Side-chain chemistry of a minibinder against a DUF3886 protein

A helical surface that mixes alanines, tyrosines and leucines with charged side chains poses a double problem: a binder must cover the nonpolar parts while leaving the charges paired or solvated. The DUF3886 domain-containing protein from Bacilli presented such a site to a 93-residue minibinder, which met it with its second and third helices. All structures and binding effects described here were predicted by computation rather than measured.

Target sequence: MTEKKTTDAQKRATQAYRERNREKTRKQSAKSAARTYINKYCELEDLHELKKLIEEREKELQGE

Starting binder: SSKKDEKEVKKLLKVAEKRAKTAQKMAKDIDDDDPDLDYIKILLAIVKIGIRHAKKSPDPKKALKILGVLKEMLDPLEDLIEAKKKKKKKKKS

Co-folded model of the target and the binder:
Amino acid sequence: MTEKKTTDAQKRATQAYRERNREKTRKQSAKSAARTYINKYCELEDLHELKKLIEEREKELQGE
Amino acid sequence: SSKKDEKEVKKLLKVAEKRAKTAQKMAKDIDDDDPDLDYIKILLAIVKIGIRHAKKSPDPKKALKILGVLKEMLDPLEDLIEAKKKKKKKKKS
């Protein structure tokens, strides 16, 4: 019977899945709240500051 | 009343500022090559911008709404940063 060996491996896979899922959920929650701020509350001055930060990071990724 | 809301704004501002400052300090310990580092940095920047915005807001009810959203950002962000520190500590051990 292969089922017992599969059952133990399935338990370890389930635990690993739950840990990855918690990290994904944290990222989604923070992203959702950030979208709410940007879409509903952010003003032009705030957007200018955010654009500067994004531009600086793009330059770093381009090797500048 | 407006006075009650203004007191709550001041209270929540102090909490948010402390939480953001602590989170930023903790984020400095994350590996430079961690794929989530830029994500964490931009979210912390948004939180700091929002705190500044709530301080300037002449409407305490709007400021409370902003601070509520910032709390919704800080809660999972702090958990993510703490998880990254535990992963780094385990890797070094």
């Amino acid at each position: 019977m292969t089922e017992k060996k599969t059952t133990d491996a399935q338990k370890r896979a389930t635990q690993a899945y739950r840990e990855r899922n918690r990290e994904k959920t944290r990222k989604q929650s923070a992203k959702s709240a950030a979208r709410t701020y940007i879409n509903k509350y952010c003003e032009l001055e705030d957007l200018h500051e955010l654009k500067k930060l994004i531009e600086e990071r793009e330059k770093e990724l381009q090797g500048e | 009343s407006s006075k009650k809301d203004e007191k709550e704004v001041k209270k929540l501002l102090k909490v948010a500022e402390k939480r953001a400052k602590t989170a930023q300090k903790m984020a400095k310990d994350i590996d430079d090559d961690d794929p989530d580092l830029d994500y964490i940095k931009i979210l912390l920047a948004i939180v700091k911008i929002g705190i500044r915005h709530a301080k300037k807001s002449p409407d305490p009810k709007k400021a409370l709404k902003i601070l509520g959203v910032l709390k919704e950002m800080l809660d999972p962000l702090e958990d993510l940063i703490e998880a990254k520190k535990k992963k780094k500590k385990k890797k070094k051990s």

Each trial made one mutation in the parent, meaning the best binder up to that point.

The first trial put proline in place of Asp79, a third-helix residue that lay against the target's Arg26. The predicted effect was positive, and the mutant became the parent. Proline kept the same contact, so the contacts alone did not explain the gain.

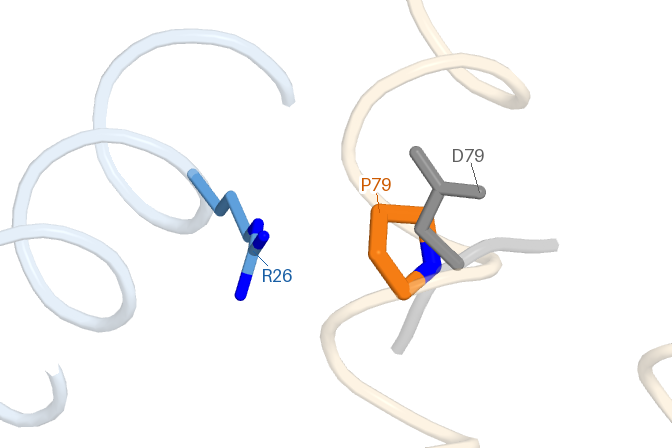
Proline (orange) in place of Asp79 (gray), with the target's Arg26 (blue). These views use one predicted model apiece and draw its polar contacts as dashes; the description keeps to bonds found in a majority of the models.

Glycine was next tried in place of Ile49, which rested on the target's Asp46, Glu49 and Leu50 from the second helix. This mutant underperformed in silico and was dropped. It could not be placed reliably on the target, perhaps because glycine both removed nonpolar bulk and loosened the helix.

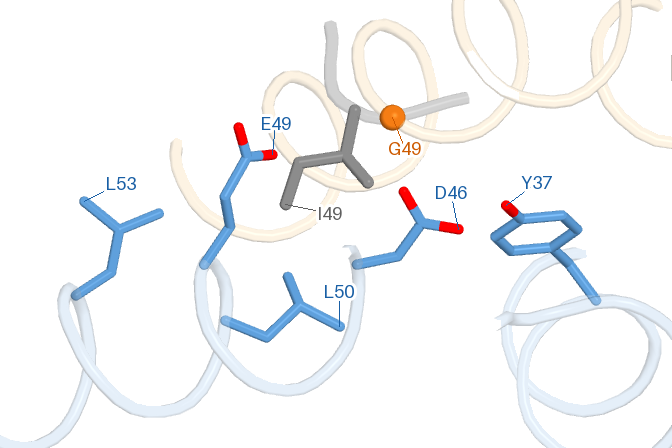
Glycine in place of Ile49, with target residues Tyr37, Asp46, Glu49, Leu50 and Leu53.

In the third helix, asparagine in place of Leu80 altered a residue touching the target's Glu23, Arg26 and Lys27. Predicted binding was essentially unchanged, and leucine stayed. Asparagine hydrogen-bonded to Arg26 and the backbone of Glu23, but the binder lost contacts with Lys27, which may have offset the new bonds.

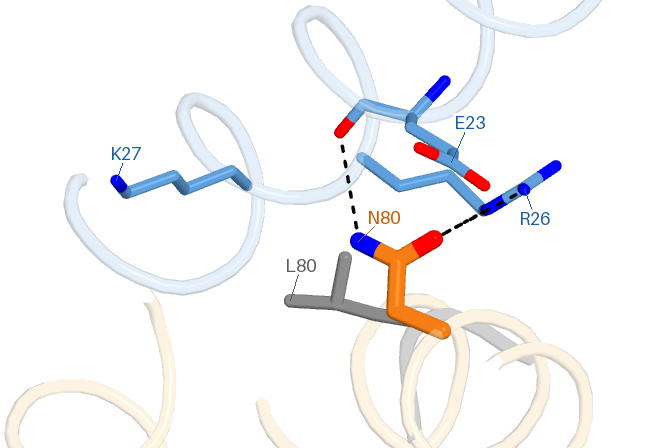
Asparagine in place of Leu80, with target residues Glu23, Arg26 and Lys27.

The fourth trial set leucine in place of Lys56, a second-helix residue salt-bridged to the target's Glu45. The predicted effect was neutral, so the parent stood. Leucine found no lasting partner, suggesting that this bridge alone contributed little.

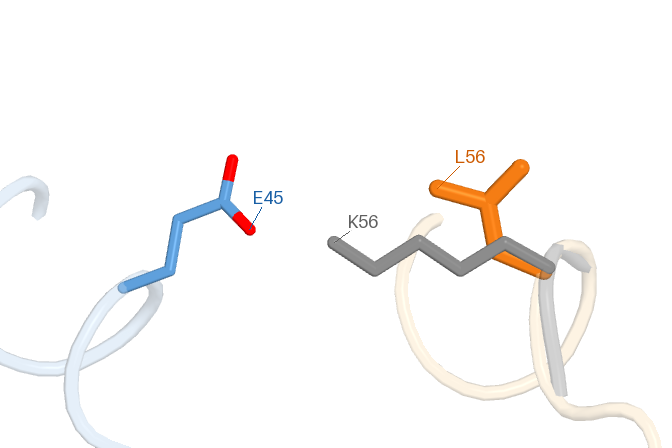
Leucine in place of Lys56, with the target's Glu45.

Valine then went in place of Glu72, which only grazed the target's Ser29 and Ala33 from the third helix. The mutation was predicted to impair binding and was discarded. Valine did settle against Ala33, so the cost may have lain elsewhere, possibly in the poor fit of a beta-branched residue in a helix.

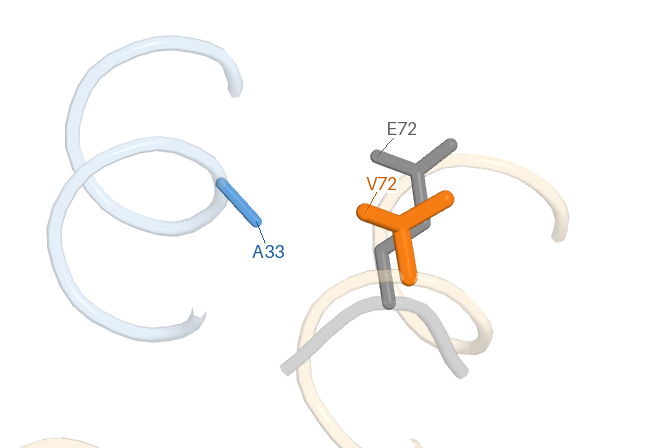
Valine in place of Glu72, with the target's Ala33.

The sixth trial introduced methionine in place of Arg52, the second-helix partner of the target's Glu49. By the model, this variant was less likely to bind, and arginine was retained. Methionine made no persistent contact, and the binder's Lys56 also lost its bridge to the target's Glu45. Losing both charge pairs probably mattered more than losing that of Lys56 alone.

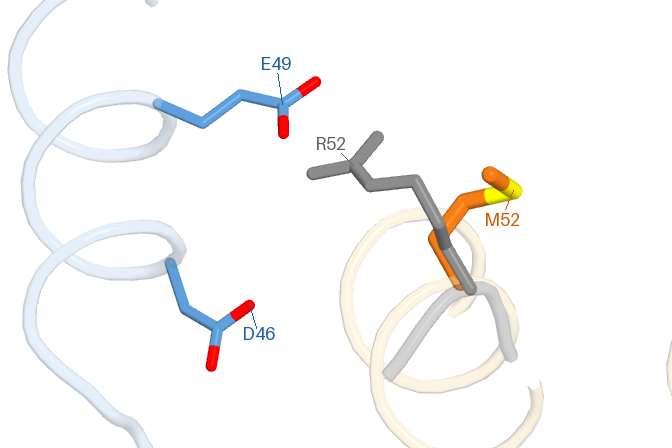
Methionine in place of Arg52, with target residues Asp46 and Glu49.

Methionine was also tried in place of Leu43, a second-helix residue in contact with the target's Ala30. The mutant outperformed the parent in silico and replaced it. Methionine lay against the target's Lys31 and Ala34, which its longer, flexible chain may have reached more easily. Elsewhere, the binder's His53, Leu77 and Lys87 gained contacts with the target's Asp46, Ala30 and Glu23, respectively, while its Ile46 parted from the target's Leu50.

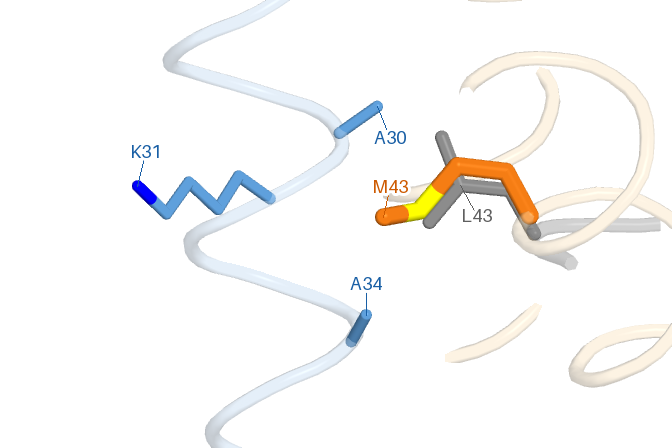
Methionine in place of Leu43, with target residues Ala30, Lys31 and Ala34.

One helical turn away, isoleucine was put in place of Tyr39, which leaned on the target's Lys27 and hydrogen-bonded to the backbone of Lys27 and Lys31. The predicted effect was negative, and tyrosine was kept. Isoleucine touched Lys31 and nearby packing shifted, but its side chain could form no hydrogen bonds, a likely reason for the decline.

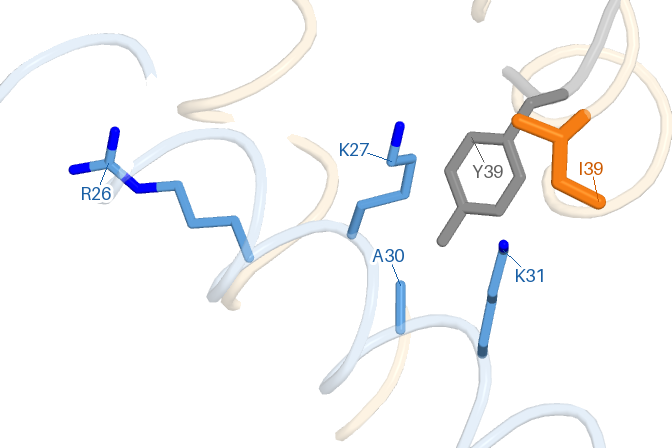
Isoleucine in place of Tyr39, with target residues Arg26, Lys27, Ala30 and Lys31.

The ninth trial placed alanine in place of Leu77, which met the target's Ala30 from the third helix. This was predicted to impair binding severely and was not carried forward. No dependable bound arrangement emerged. The loss seemed large for so modest a contact, so leucine may also have braced the binder's own helices.

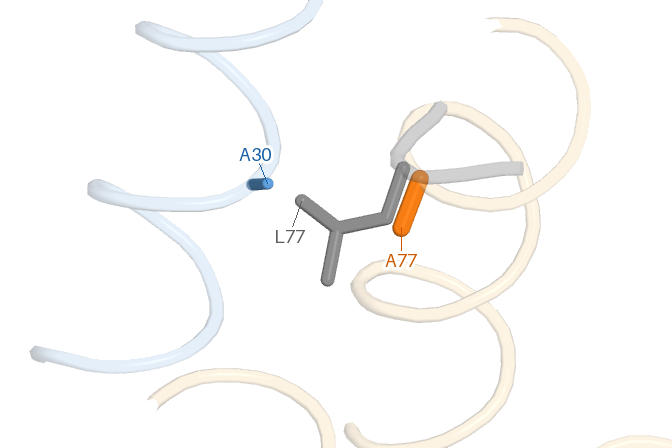
Alanine in place of Leu77, with the target's Ala30.

Arginine in place of His53 changed a second-helix residue that hydrogen-bonded to the target's Tyr37 and Asp46 and lay against Glu43 and Asp46. The model judged the mutant more likely to bind, and it became the parent. Arginine stayed against Glu43 and traded the hydrogen bonds for salt bridges to Glu45 and Asp46, so its positive charge probably suited this acidic cluster. The binder's Ile46 also regained the target's Leu50, and its Lys62 reached the target's Tyr41.

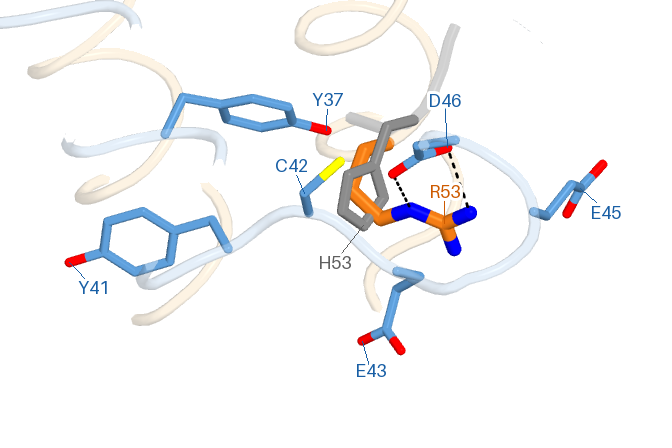
Arginine in place of His53, with target residues including Tyr37, Glu43, Glu45 and Asp46.

Isoleucine followed in place of Met73, which covered the target's Ala33 and Ala34 from the third helix. The variant matched the parent in silico and was not adopted. Isoleucine covered the same alanines, apparently an adequate substitute, although some packing elsewhere lapsed.

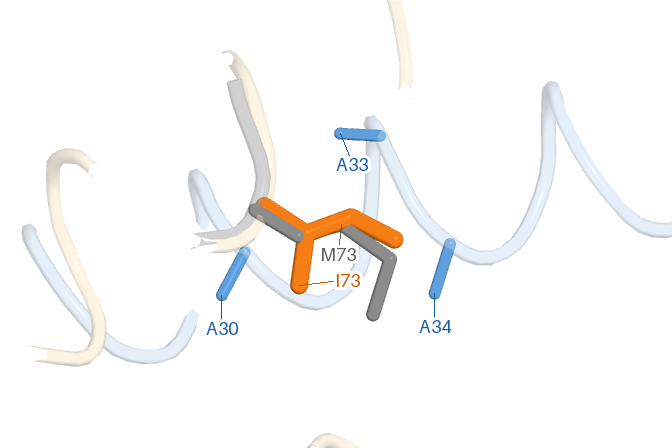
Isoleucine in place of Met73, with target residues Ala30, Ala33 and Ala34.

The twelfth trial put asparagine in place of Asp36, a second-helix residue salt-bridged to the target's Lys27 but close to the like charge of Glu23. Predicted binding held level, and the parent remained. Asparagine hydrogen-bonded to both residues, so relief of repulsion may have balanced the lost bridge.

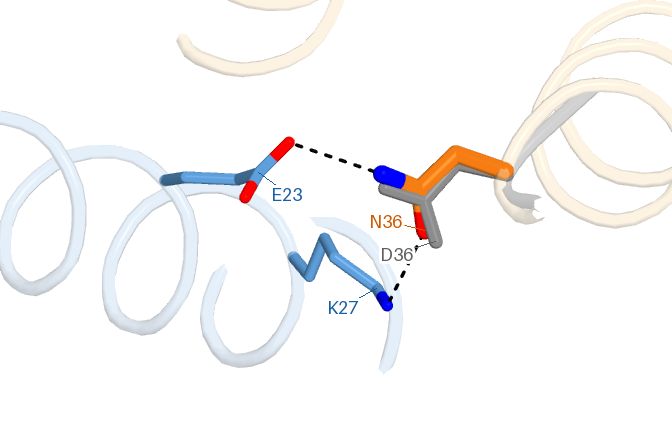
Asparagine in place of Asp36, with target residues Glu23 and Lys27.

Threonine was tested in place of Val69, a third-helix residue nestled among the target's Ala33, Thr36, Tyr37 and Tyr41. The mutant was about as likely to bind, by the model, and valine stayed. Threonine kept all these contacts except Tyr41, presumably because its shape resembles that of valine.

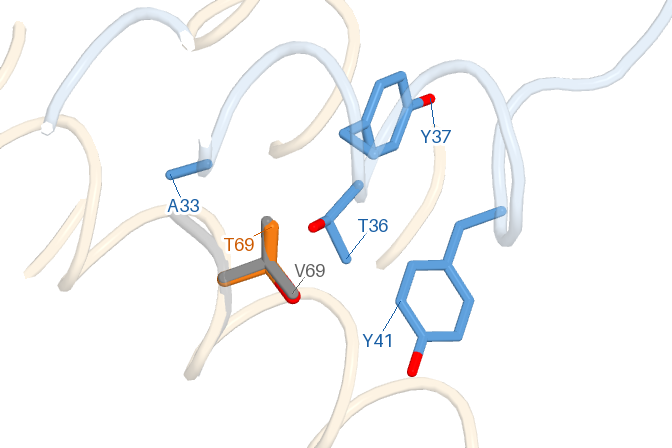
Threonine in place of Val69, with target residues Ala33, Thr36, Tyr37 and Tyr41.

In the first helix, serine went in place of Gln24, which had no stable contact with the target. No appreciable effect was predicted, and the mutation was set aside. Serine likewise stayed clear of the interface, the probable reason.

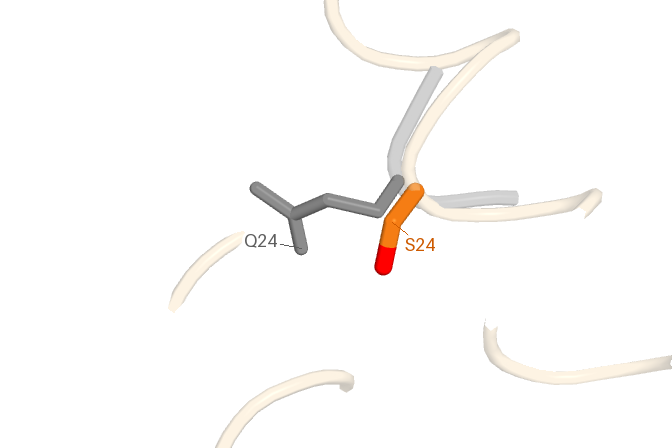
Serine in place of Gln24, with no target residue near enough to be drawn.

The fifteenth trial put isoleucine in place of Arg53, which touched the target's Glu43 and paired with Glu45 and Asp46. The predicted effect was strongly negative, so arginine remained. The model found no convincing placement for this mutant. Unlike histidine or arginine, isoleucine could offer the acidic cluster neither hydrogen bonds nor charge, which plausibly explained the drop.

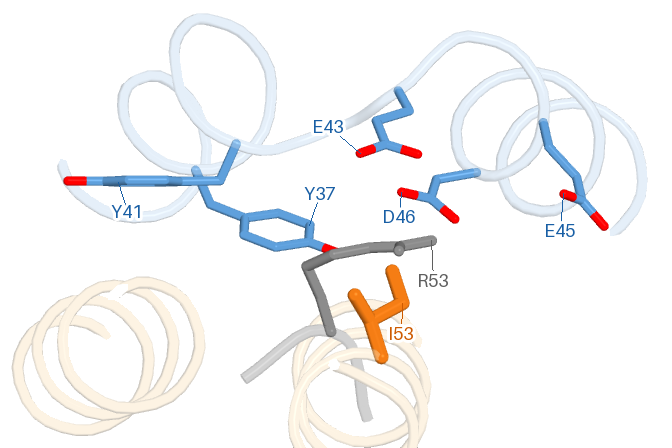
Isoleucine in place of Arg53, with target residues Tyr37, Tyr41, Glu43, Glu45 and Asp46.

Arginine was then tried in place of Lys65, which lay along the target's Tyr41 from the third helix. It performed on a par with the parent in silico and was not kept. The Tyr41 contact persisted, suggesting that either long, basic side chain could serve.

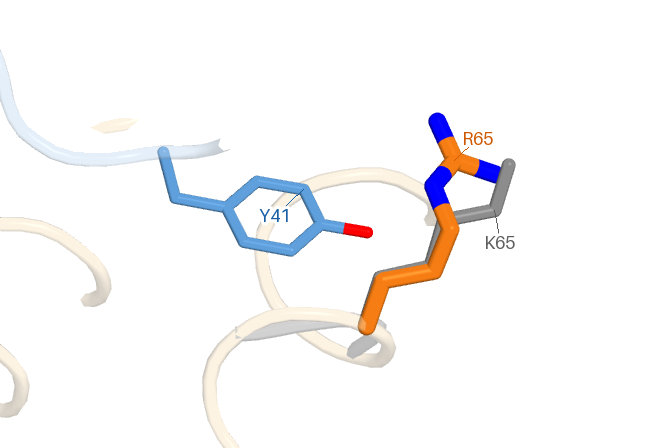
Arginine in place of Lys65, with the target's Tyr41.

The best design overall carried methionine in place of Leu43, arginine in place of His53 and proline in place of Asp79. It far outperformed the starting binder in silico, and its interface was predicted with confidence.

Final binder: SSKKDEKEVKKLLKVAEKRAKTAQKMAKDIDDDDPDLDYIKIMLAIVKIGIRRAKKSPDPKKALKILGVLKEMLDPLEPLIEAKKKKKKKKKS

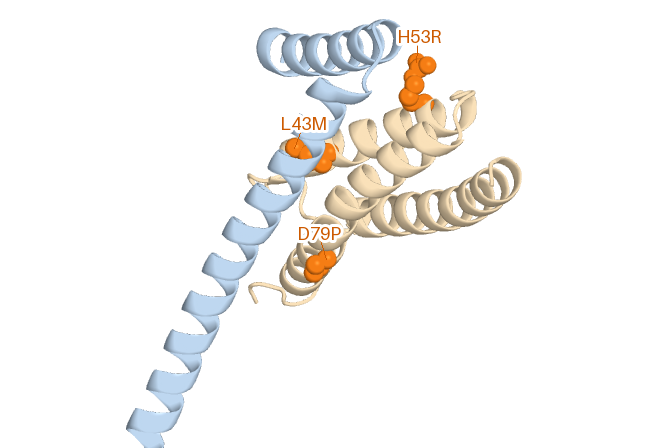
The final complex, with the target in pale blue, the binder in pale orange and the mutated side chains as orange spheres.

Taken together, the predictions favored a binder that presented positive charge to the target's Glu45, Asp46 and Glu49, through arginines at binder positions 52 and 53. They also favored substantial nonpolar side chains: Ile49 against the target's Leu50, Met43 against its Lys31 and Ala34, and Leu77 against its Ala30. Tyrosine was preferred at binder position 39, where it could hydrogen-bond to the target backbone, and proline at 79, for reasons the contacts left open. Binder positions 36, 56, 65, 69, 73 and 80 tolerated the substitutes tried. The changes to avoid, by the model, were shrinking Ile49 or Leu77, putting valine at 72, and exchanging the polar or charged groups at 39, 52 or 53 for nonpolar ones.